Designing a Minibinder Against a SnoaL-like Domain

A site lined with aromatic rings and bordered by polar loops poses a twofold chemical problem: a binder must cover the rings with nonpolar surface while supplying partners for the charges and hydrogen-bonding groups around them. Here the site belonged to a SnoaL-like domain-containing protein, and the binder was an 85-residue helical miniprotein. All structures and changes in binding described below were computed, not observed in an experiment.

Target sequence: MLTALIAALALSQSATAAQTAEAQVASVLDRLNQASSTADEATYFSLFAPDARFVGTDAGEHWTMAQFRAFAEPWFKKDSAWSFPATSRTITIAPIDCRCIAWFEEKLASASYGETRGSGVMRLTDDGWKIEQYVLSFAVPNDKADAVVAAIKGEPGPAH

Starting binder sequence: SEELKRLAEEVIEEIADLILESTGSQFAVMILKDLVAEQGQKKAIKEFREALYESPIYDLFSEENKKRLKELFDKAEKLAEEAEQ

This is the structural model for those sequences.
């Protein structure tokens, strides 16, 4: 009775998930850009966990949610704060029993920089999937890496 | 006028450089440049200026660089307004 009943309850709970976890995570990431593009501050920050981190493209840009919110609030007073829509995305649900951790990578469109990358980690909470870390980075093609390194160092480009 | 637009763009690049020098915030520079691309120079410069002055990163500017920043914004706004004539 007990062992078979416990197994049946666990399977039933698992079977009641209507959308895939991947689709739920993708929806959160799409809502994130929608919220910033329409200056919806409340929605935007509700999609982050309270202990989340925003990591920018510069080495010095590692913000708590308090720092990120303080930075962002003046931009959210306008009609649009910013918009970097995703053009492609890969989401992985961690292969652990709770299926409650995800990591992702997405390519982002920027009007001035072209293609950038967003990546990070999500956690499933009672209020849905939340972002624990969002990393914004430049996507440097491998055949441009030496030129980028030279530029950062202040050196002439590589000979080869 | 296209020359005035080019001159305004040069001042916008000086503003971007000053933001990076004073704050290290590439994200603020991305916001500025994307606003210019989406809304045009005049509206973007004015709205970004207002938001920057209210942002905590503005406190990272030295007093000298706050003065430089205000002069650059004034110049960029004037050029952008004249370019739309």
């Amino acid at each position: 009775m007990l062992t078979a009943l416990i197994a049946a309850l666990a399977l039933s709970q698992s079977a009641t998930a209507a959308q895939t976890a991947e689709a739920q995570v993708a929806s959160v990431l799409d809502r994130l850009n929608q919220a910033s593009s329409t200056a919806d501050e409340a929605t935007y920050f509700s999609l982050f966990a309270p202990d989340a981190r925003f990591v920018g493209t510069d080495a010095g840009e590692h913000w708590t949610m308090a720092q990120f919110r303080a930075f962002a609030e003046p931009w959210f007073k306008k009609d649009s704060a910013w918009s970097f829509p995703a053009t492609s995305r890969t989401i992985t649900i961690a292969p652990i029993d709770c299926r409650c951790i995800a990591w992702f990578e997405e390519k982002l469109a920027s009007a001035s920089y072209g293609e950038t990358r967003g990546s990070g980690v999500m956690r499933l909470t009672d209020d849905g999937w939340k972002i624990e870390q969002y990393v914004l980075s430049f996507a440097v093609p491998n055949d441009k890496a030496d030129a980028v390194v030279a530029a950062i160092k202040g050196e002439p480009g590589p000979a080869h | 006028s296209e020359e005035l637009k080019r001159l305004a763009e040069e001042v916008i690049e000086e503003i971007a450089d000053l933001i990076l020098e004073s704050t290290g915030s590439q994200f603020a520079v991305m916001i500025l440049k994307d606003l210019v691309a989406e809304q045009g120079q005049k509206k973007a410069i004015k709205e970004f200026r207002e938001a920057l002055y209210e942002s905590p990163i503005y406190d990272l500017f030295s007093e000298e660089n706050k003065k430089r920043l205000k002069e650059l914004f004034d110049k960029a706004e004037k050029l952008a307004e004249e370019a739309e004539q």

The binder's second helix supplied the center of the starting interface. Its Phe27 lay among the target's Phe54, Phe68, Phe71, Trp82, Phe84 and Leu136, with binder residues Ala28, Met30 and Ile31 packed nearby. Gln26 and Asp34 of the same helix made hydrogen bonds, while the third and fourth helices covered the target from Ala70 to Lys78. Each variant was made from, and compared with, the best design so far, called the working design.

1. The mutation E47Q removed a negative charge from the binder's third helix, where Glu47 only grazed target Lys78. Predicted binding was essentially unchanged, and the starting sequence remained the working design. Gln47 packed against Lys78, and binder Glu38 gained contact with target Ala111. The charge at position 47 apparently contributed little in this setting.

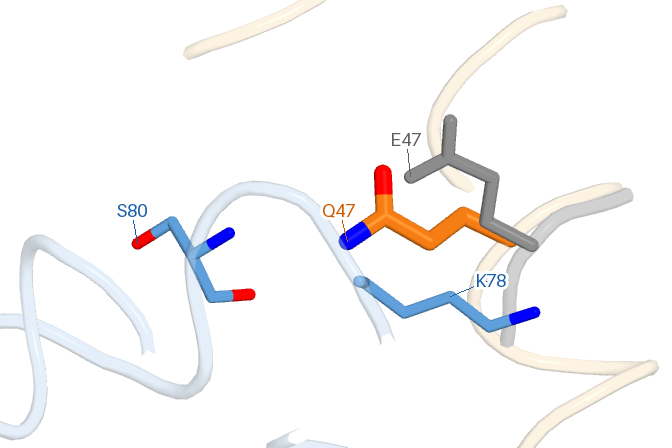
E47Q beside target Lys78 and Ser80, with the old side chain in gray, the new one in orange and target residues in blue. Here and below, any dashes link polar atoms that lie close in one sampled model; the discussion ignores those that don't recur across predictions.

2. F48H replaced a third-helix phenylalanine that rested on target Trp75. The variant was predicted to bind more tightly and became the working design. His48 kept the Trp75 contact with a smaller, more polar ring. Binder Lys43 gained a salt bridge to target Asp79, although binder Glu47 also came near that like charge and Gln26 lost its backbone hydrogen bond to target Glu61. The benefit may have come from a small adjustment in how the helix sat.

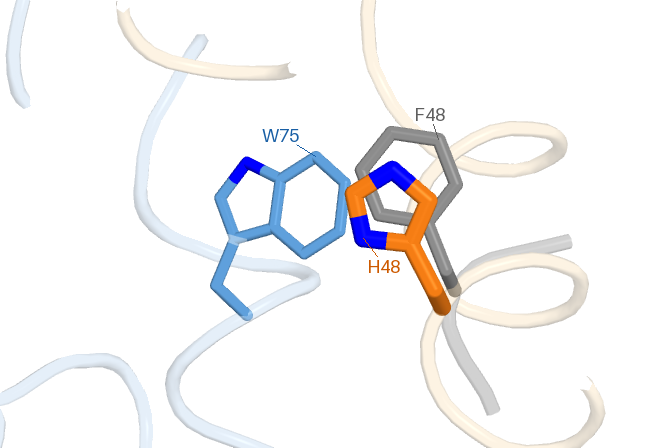
F48H beside target Trp75.

3. S25T/E47D altered loop residue Ser25, which brushed target Glu61 and Phe71, and Glu47, which now lay against target Lys78 and near Asp79. The modelled interface improved greatly, and both mutations were carried forward. Thr25 packed on target Trp63 and Phe71, while Asp47 kept the Lys78 contact without the close approach to Asp79. Binder Gln26 and Phe27 both gained backbone hydrogen bonds to Glu61. An added methyl group against aromatic rings and reduced charge repulsion were both plausible causes, but their effects were not separated.

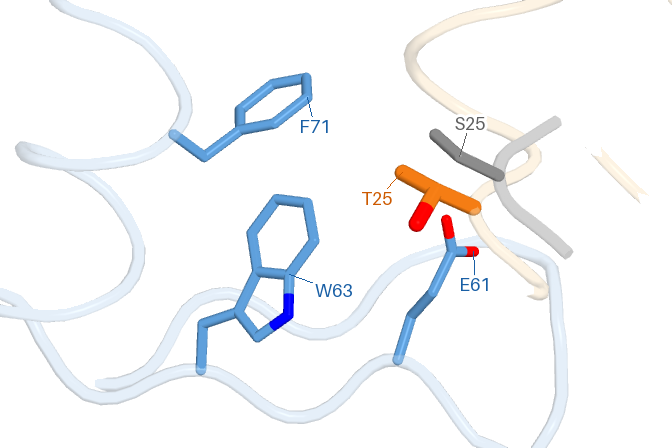
S25T with target Glu61, Trp63 and Phe71.

4. S55Y put a large ring in the loop after the third helix, where Ser55 packed on target Trp75. This was predicted to impair binding severely, and the variant was discarded. Tyr55 made only glancing contact with target Pro74, and binder Asp47 and Pro56 lost their packing on Lys78 and Phe71, respectively. The ring was probably too large for the space that serine had occupied.

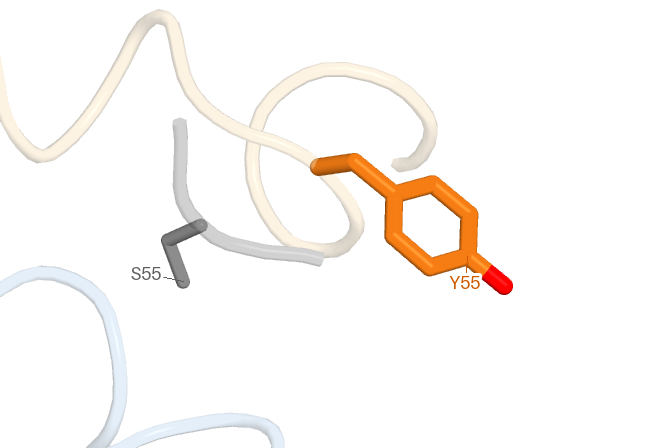
S55Y, with the old binder laid onto the new pose and no target residue close enough to be drawn.

5. Q26L/E50Y changed two polar residues. Gln26 hydrogen-bonded to target Tyr113, made a backbone hydrogen bond with Glu61 and packed on Phe138; Glu50 formed a salt bridge with target Lys78. Predicted binding was far weaker, so neither mutation was kept. The binder could not be placed reliably on the target. Leucine cannot make glutamine's side-chain hydrogen bond, and tyrosine is bulky and uncharged, so either could have been responsible.

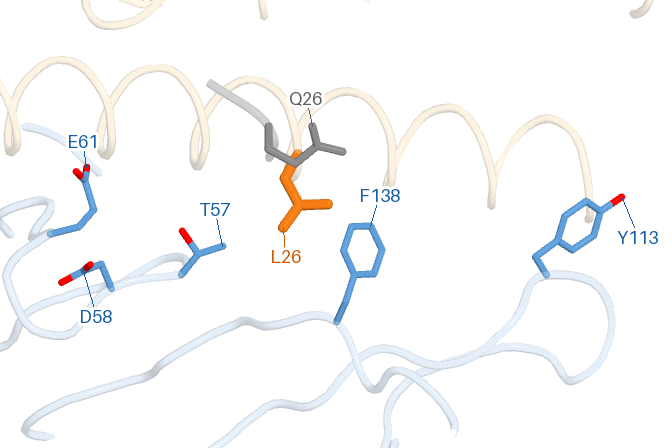
Q26L with target Thr57, Asp58, Glu61, Tyr113 and Phe138.

6. V29M/D47E lengthened Val29, a second-helix residue in marginal contact with target Tyr113, and Asp47, which packed on target Lys78. The modelled interface deteriorated sharply, and the working design stood. No dependable binding arrangement emerged. Glutamate may have restored the repulsion with target Asp79, but earlier designs had accommodated it, so methionine was also suspect.

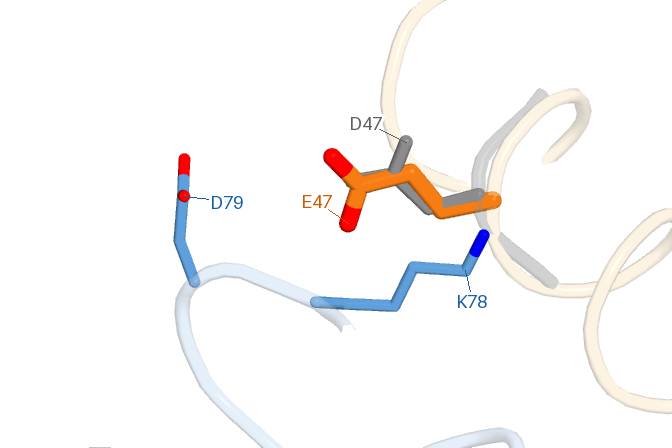
D47E beside target Lys78 and Asp79.

7. K43Q/I57M changed Lys43, the salt-bridge partner of target Asp79, and Ile57, which lay on target Phe71 from the fourth helix. The variant was predicted to bind much more weakly and was set aside. Gln43 made no lasting contact. Met57 still reached Phe71, but binder Pro56 no longer did, and Gln26 lost its packing on target Phe138. Both the missing charge pair and the exchange of a branched side chain for a flexible one could have mattered.

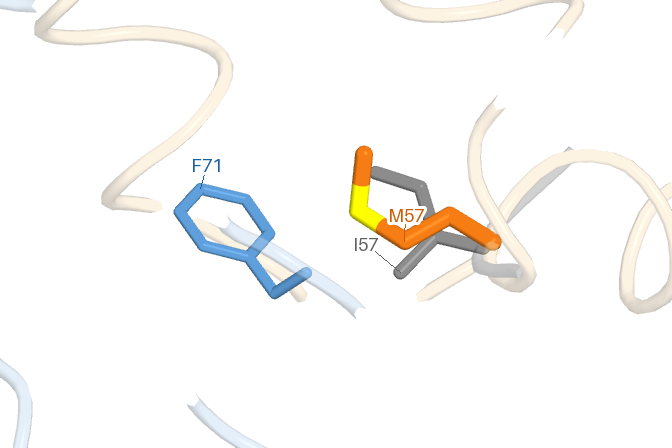
I57M beside target Phe71.

8. T25M/D34H replaced Thr25, which packed on target Trp63 and Phe71, and Asp34, which hydrogen-bonded to the side chains of target Ser110 and Ser112 and the backbone of Ala111 and Ser112. A large loss of binding was predicted, and the pair was rejected. Met25 had no stable contact, while His34 packed on target Phe84, Leu108 and Ala109 without those hydrogen bonds. The binder shifted, making new contacts through Thr23 and Gln26 but losing its hydrogen bonds to target Glu61 and Tyr113. A compact carboxylate can accept bonds from several hydroxyl and backbone NH groups at once, which histidine probably could not match, though the lost Thr25 packing may also have contributed.

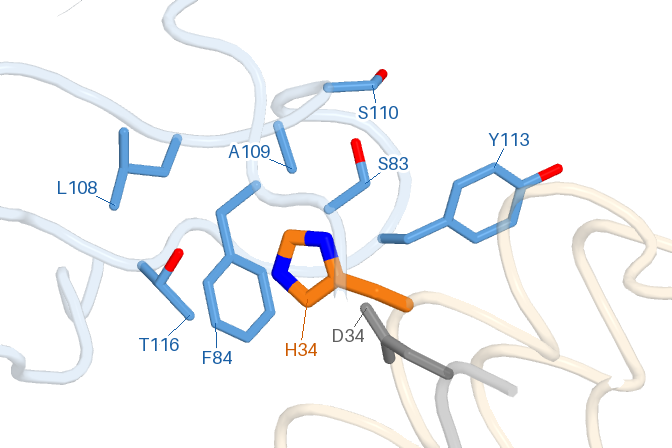
D34H with target residues including Phe84, Leu108, Ala109 and Ser110.

9. E50S shortened the third-helix glutamate that paired with target Lys78. The modelled interface neither improved nor deteriorated appreciably, and Glu50 was retained. Ser50 hydrogen-bonded to the same lysine, suggesting that the salt bridge itself was dispensable.

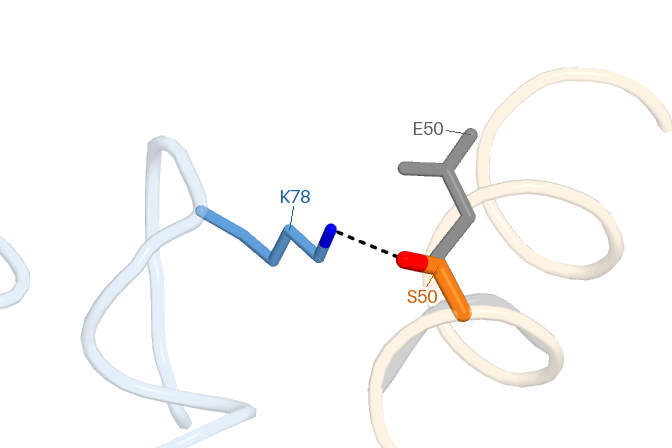
E50S beside target Lys78.

10. E50Q replaced the same partner of target Lys78 with an amide of similar size. The mutation was predicted to impair binding greatly and was not adopted. Gln50 hydrogen-bonded to and packed on Lys78, but binder Asp47 lost its contact with that lysine, and Phe27 lost its backbone hydrogen bond to target Glu61. Since neutral serine had been tolerated, loss of charge alone could not explain the result, and the contacts left its size unexplained.

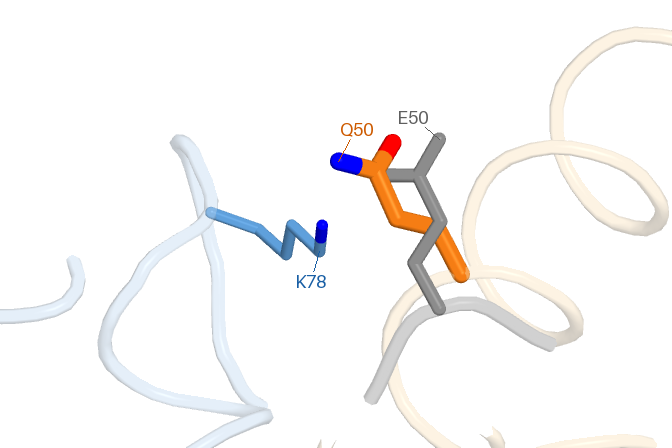
E50Q beside target Lys78.

11. M30I/E50D changed Met30, which packed on target Phe84, Tyr113, Leu136 and Phe138, and shortened Glu50 opposite target Lys78. Predicted binding stayed about level, leaving the working design in place. Ile30 kept the aromatic contacts but missed Leu136, and Asp50 preserved the salt bridge. Each seemed to retain enough of the original chemistry.

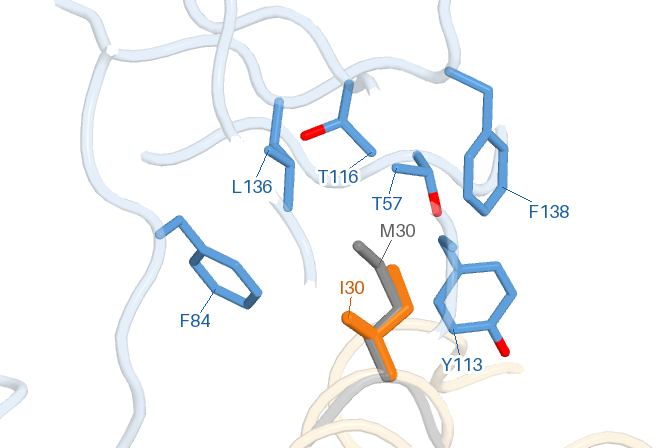
M30I with target residues including Phe84, Tyr113, Leu136 and Phe138.

12. H48F/A80L restored phenylalanine where His48 touched target Trp75 and enlarged Ala80, a fifth-helix residue with no steady target contact. The variant was predicted to bind more weakly and was dropped. Phe48 still packed on Trp75, and Leu80 stayed clear of the target. Contacts also rearranged along the second helix: binder Lys33 and Asp34 gained interactions with target Ser112 and Ser83, respectively, while Asp34 and Ala37 lost interactions with Ala111. The result agreed with the earlier preference for His48, although an effect of Leu80 could not be excluded.

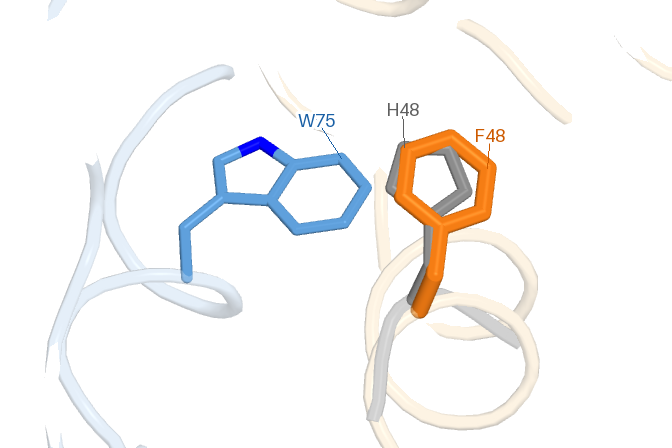
H48F beside target Trp75.

13. Q39L/E54D altered Gln39, which skimmed target Ser80 from the second helix, and Glu54, which packed on target Pro74 and paired with Lys77. The modelled interface deteriorated, so both original residues were kept. Leu39 made no persistent contact, and Asp54 retained Pro74 but lost the salt bridge. Aspartate was probably too short to reach Lys77, though the leucine may have shared the blame.

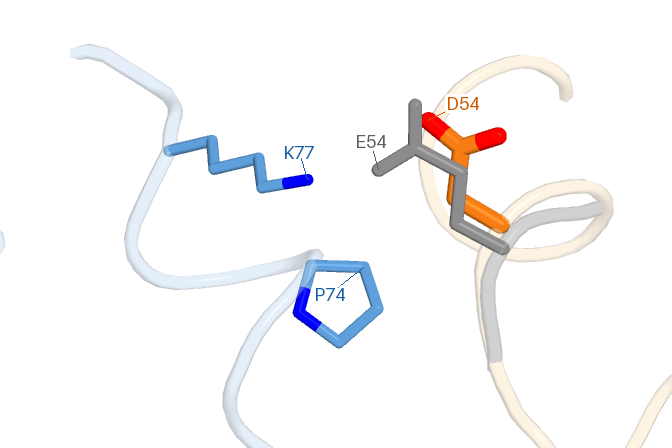
E54D with target Pro74 and Lys77.

14. K33H/P56R replaced Lys33, which packed on target Tyr113 and made a backbone hydrogen bond with Ser112, and Pro56, which sat on target Ala70 and Phe71. Binding was predicted to be much weaker, and the variant went no further. Its position on the target was too uncertain for contacts to be assigned. Exchanging a compact, rigid proline for a long cation may have disrupted packing, as may replacing the flexible lysine with a ring.

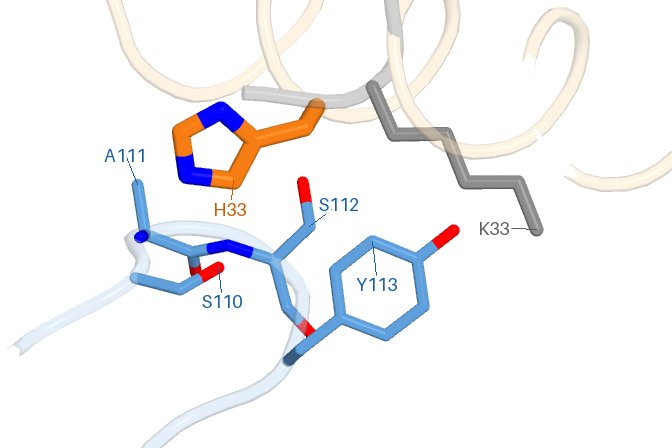
K33H laid onto the earlier design's pose, with target Ser110, Ala111, Ser112 and Tyr113.

15. M30Q introduced an amide where Met30 lay against target Phe84, Tyr113, Leu136 and Phe138. It made little difference to predicted binding, and methionine stayed. Gln30 packed only on Phe84 and Tyr113. Together with the isoleucine variant, this suggested that the position did not depend on reaching Leu136 or on being strictly nonpolar.

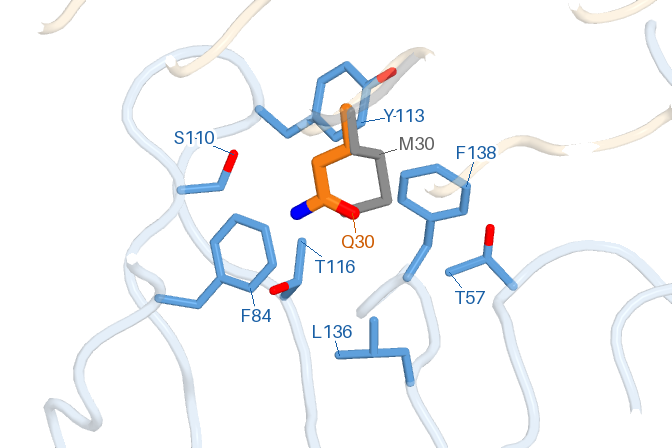
M30Q with target residues including Phe84, Tyr113, Leu136 and Phe138.

16. L35Q/A37K changed two second-helix residues: Leu35, which scarcely reached target Ser80, and Ala37, which packed on target Ala111. The pair was predicted to improve binding and entered the working design. Gln35 hydrogen-bonded to the backbone of target Ser80 and Ala81, while Lys37 extended across Ala111 and Ser112. An amide plausibly suited the exposed loop backbone better than leucine did, and lysine offered more surface for packing, but neither was tested alone.

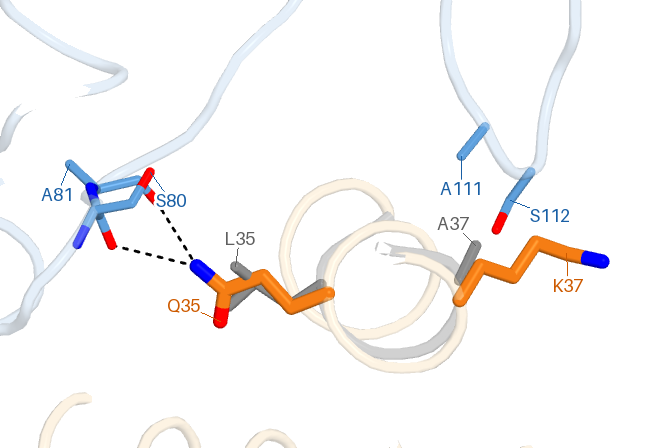
L35Q/A37K with target Ser80, Ala81, Ala111 and Ser112.

17. E81D shortened the binder's Glu81, a fifth-helix residue with no regular target contact. Predicted binding hardly moved, and the mutation was not retained. Asp81 likewise made no lasting contact, as might be expected of a conservative change outside the interface.

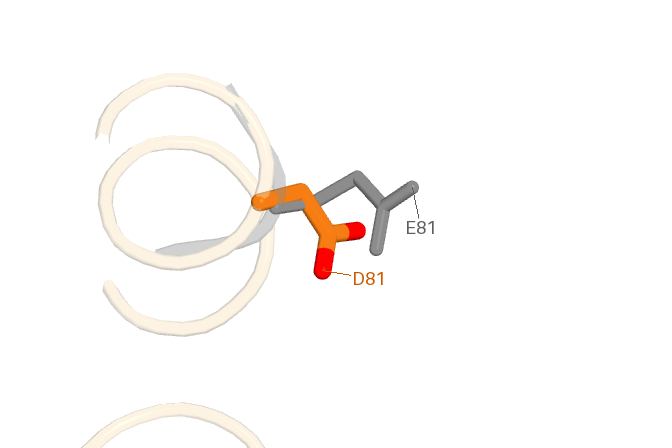
E81D, with no target residue close enough to be drawn.

18. F27Y/K43D added a hydroxyl to Phe27, within the target's aromatic pocket, and reversed the charge of Lys43, which paired with target Asp79. The modelled interface deteriorated markedly, and the working design was unchanged. Tyr27 kept the ring's packing and added a hydrogen bond to target Trp82, but Asp43 lost the salt bridge, and binder Lys33 lost its backbone hydrogen bond to target Ser112. Burying a hydroxyl may have been costly. The other variant lacking the Lys43 salt bridge had also fared badly, although neither isolated that loss.

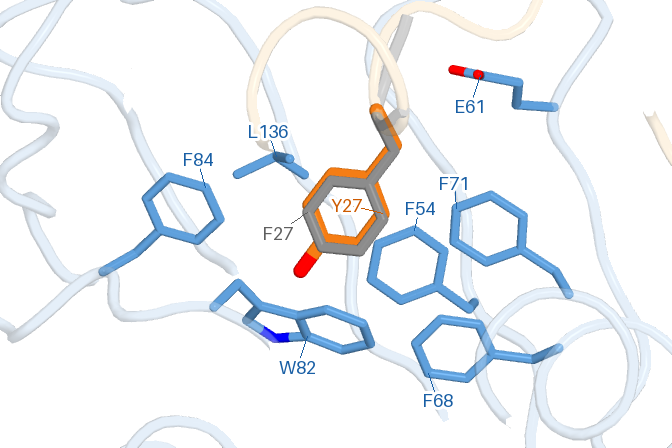
F27Y with target Phe54, Glu61, Phe68, Phe71, Trp82, Phe84 and Leu136.

The best design overall was variant 16, carrying S25T/L35Q/A37K/E47D/F48H. It was predicted to bind far more tightly than the starting design, and its interface was modelled with confidence.

Final binder sequence: SEELKRLAEEVIEEIADLILESTGTQFAVMILKDQVKEQGQKKAIKDHREALYESPIYDLFSEENKKRLKELFDKAEKLAEEAEQ

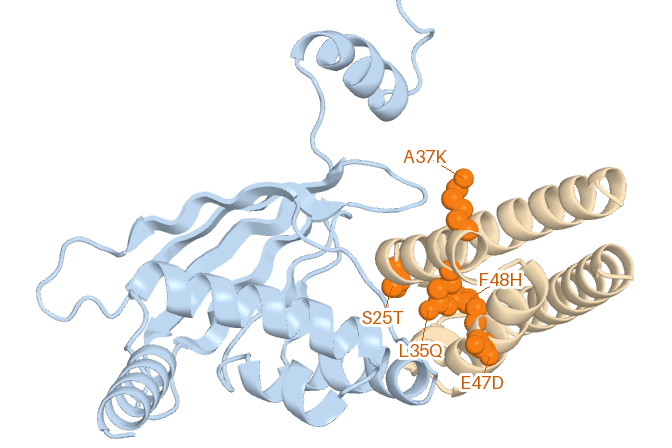
The final complex, with the target in pale blue, the binder in pale orange and side chains that differ from the start as orange spheres.

For this target, the predictions favored a nonpolar center held in place by well-fitted polar contacts. Binder Phe27 occupied the aromatic pocket, while Thr25, Ala28, Ile31, Pro56 and Ile57 surrounded target Phe71. Against target Trp75, histidine was preferred to phenylalanine at position 48, and position 55 suited a small serine. Position 30 accepted methionine, isoleucine or glutamine.

Around that center, the favored design used Gln26 to engage target Glu61 and Tyr113, Asp34 to hydrogen-bond to the Ser110–Ser112 loop with Lys33 and Lys37 alongside, and Gln35 to meet the backbone of target Ser80 and Ala81. It placed a positive Lys43 opposite target Asp79, a short Asp47 against Lys78 and a long Glu54 within reach of Lys77. Many of these preferences rested on paired mutations and were therefore tentative. The predictions argued against a bulky ring at position 55 and glutamine at position 50, where glutamate, aspartate or serine sufficed. More cautiously, they discouraged bringing an acid close to target Asp79, adding a hydroxyl to Phe27, or giving up the hydrogen-bonding side chains at positions 26 and 34.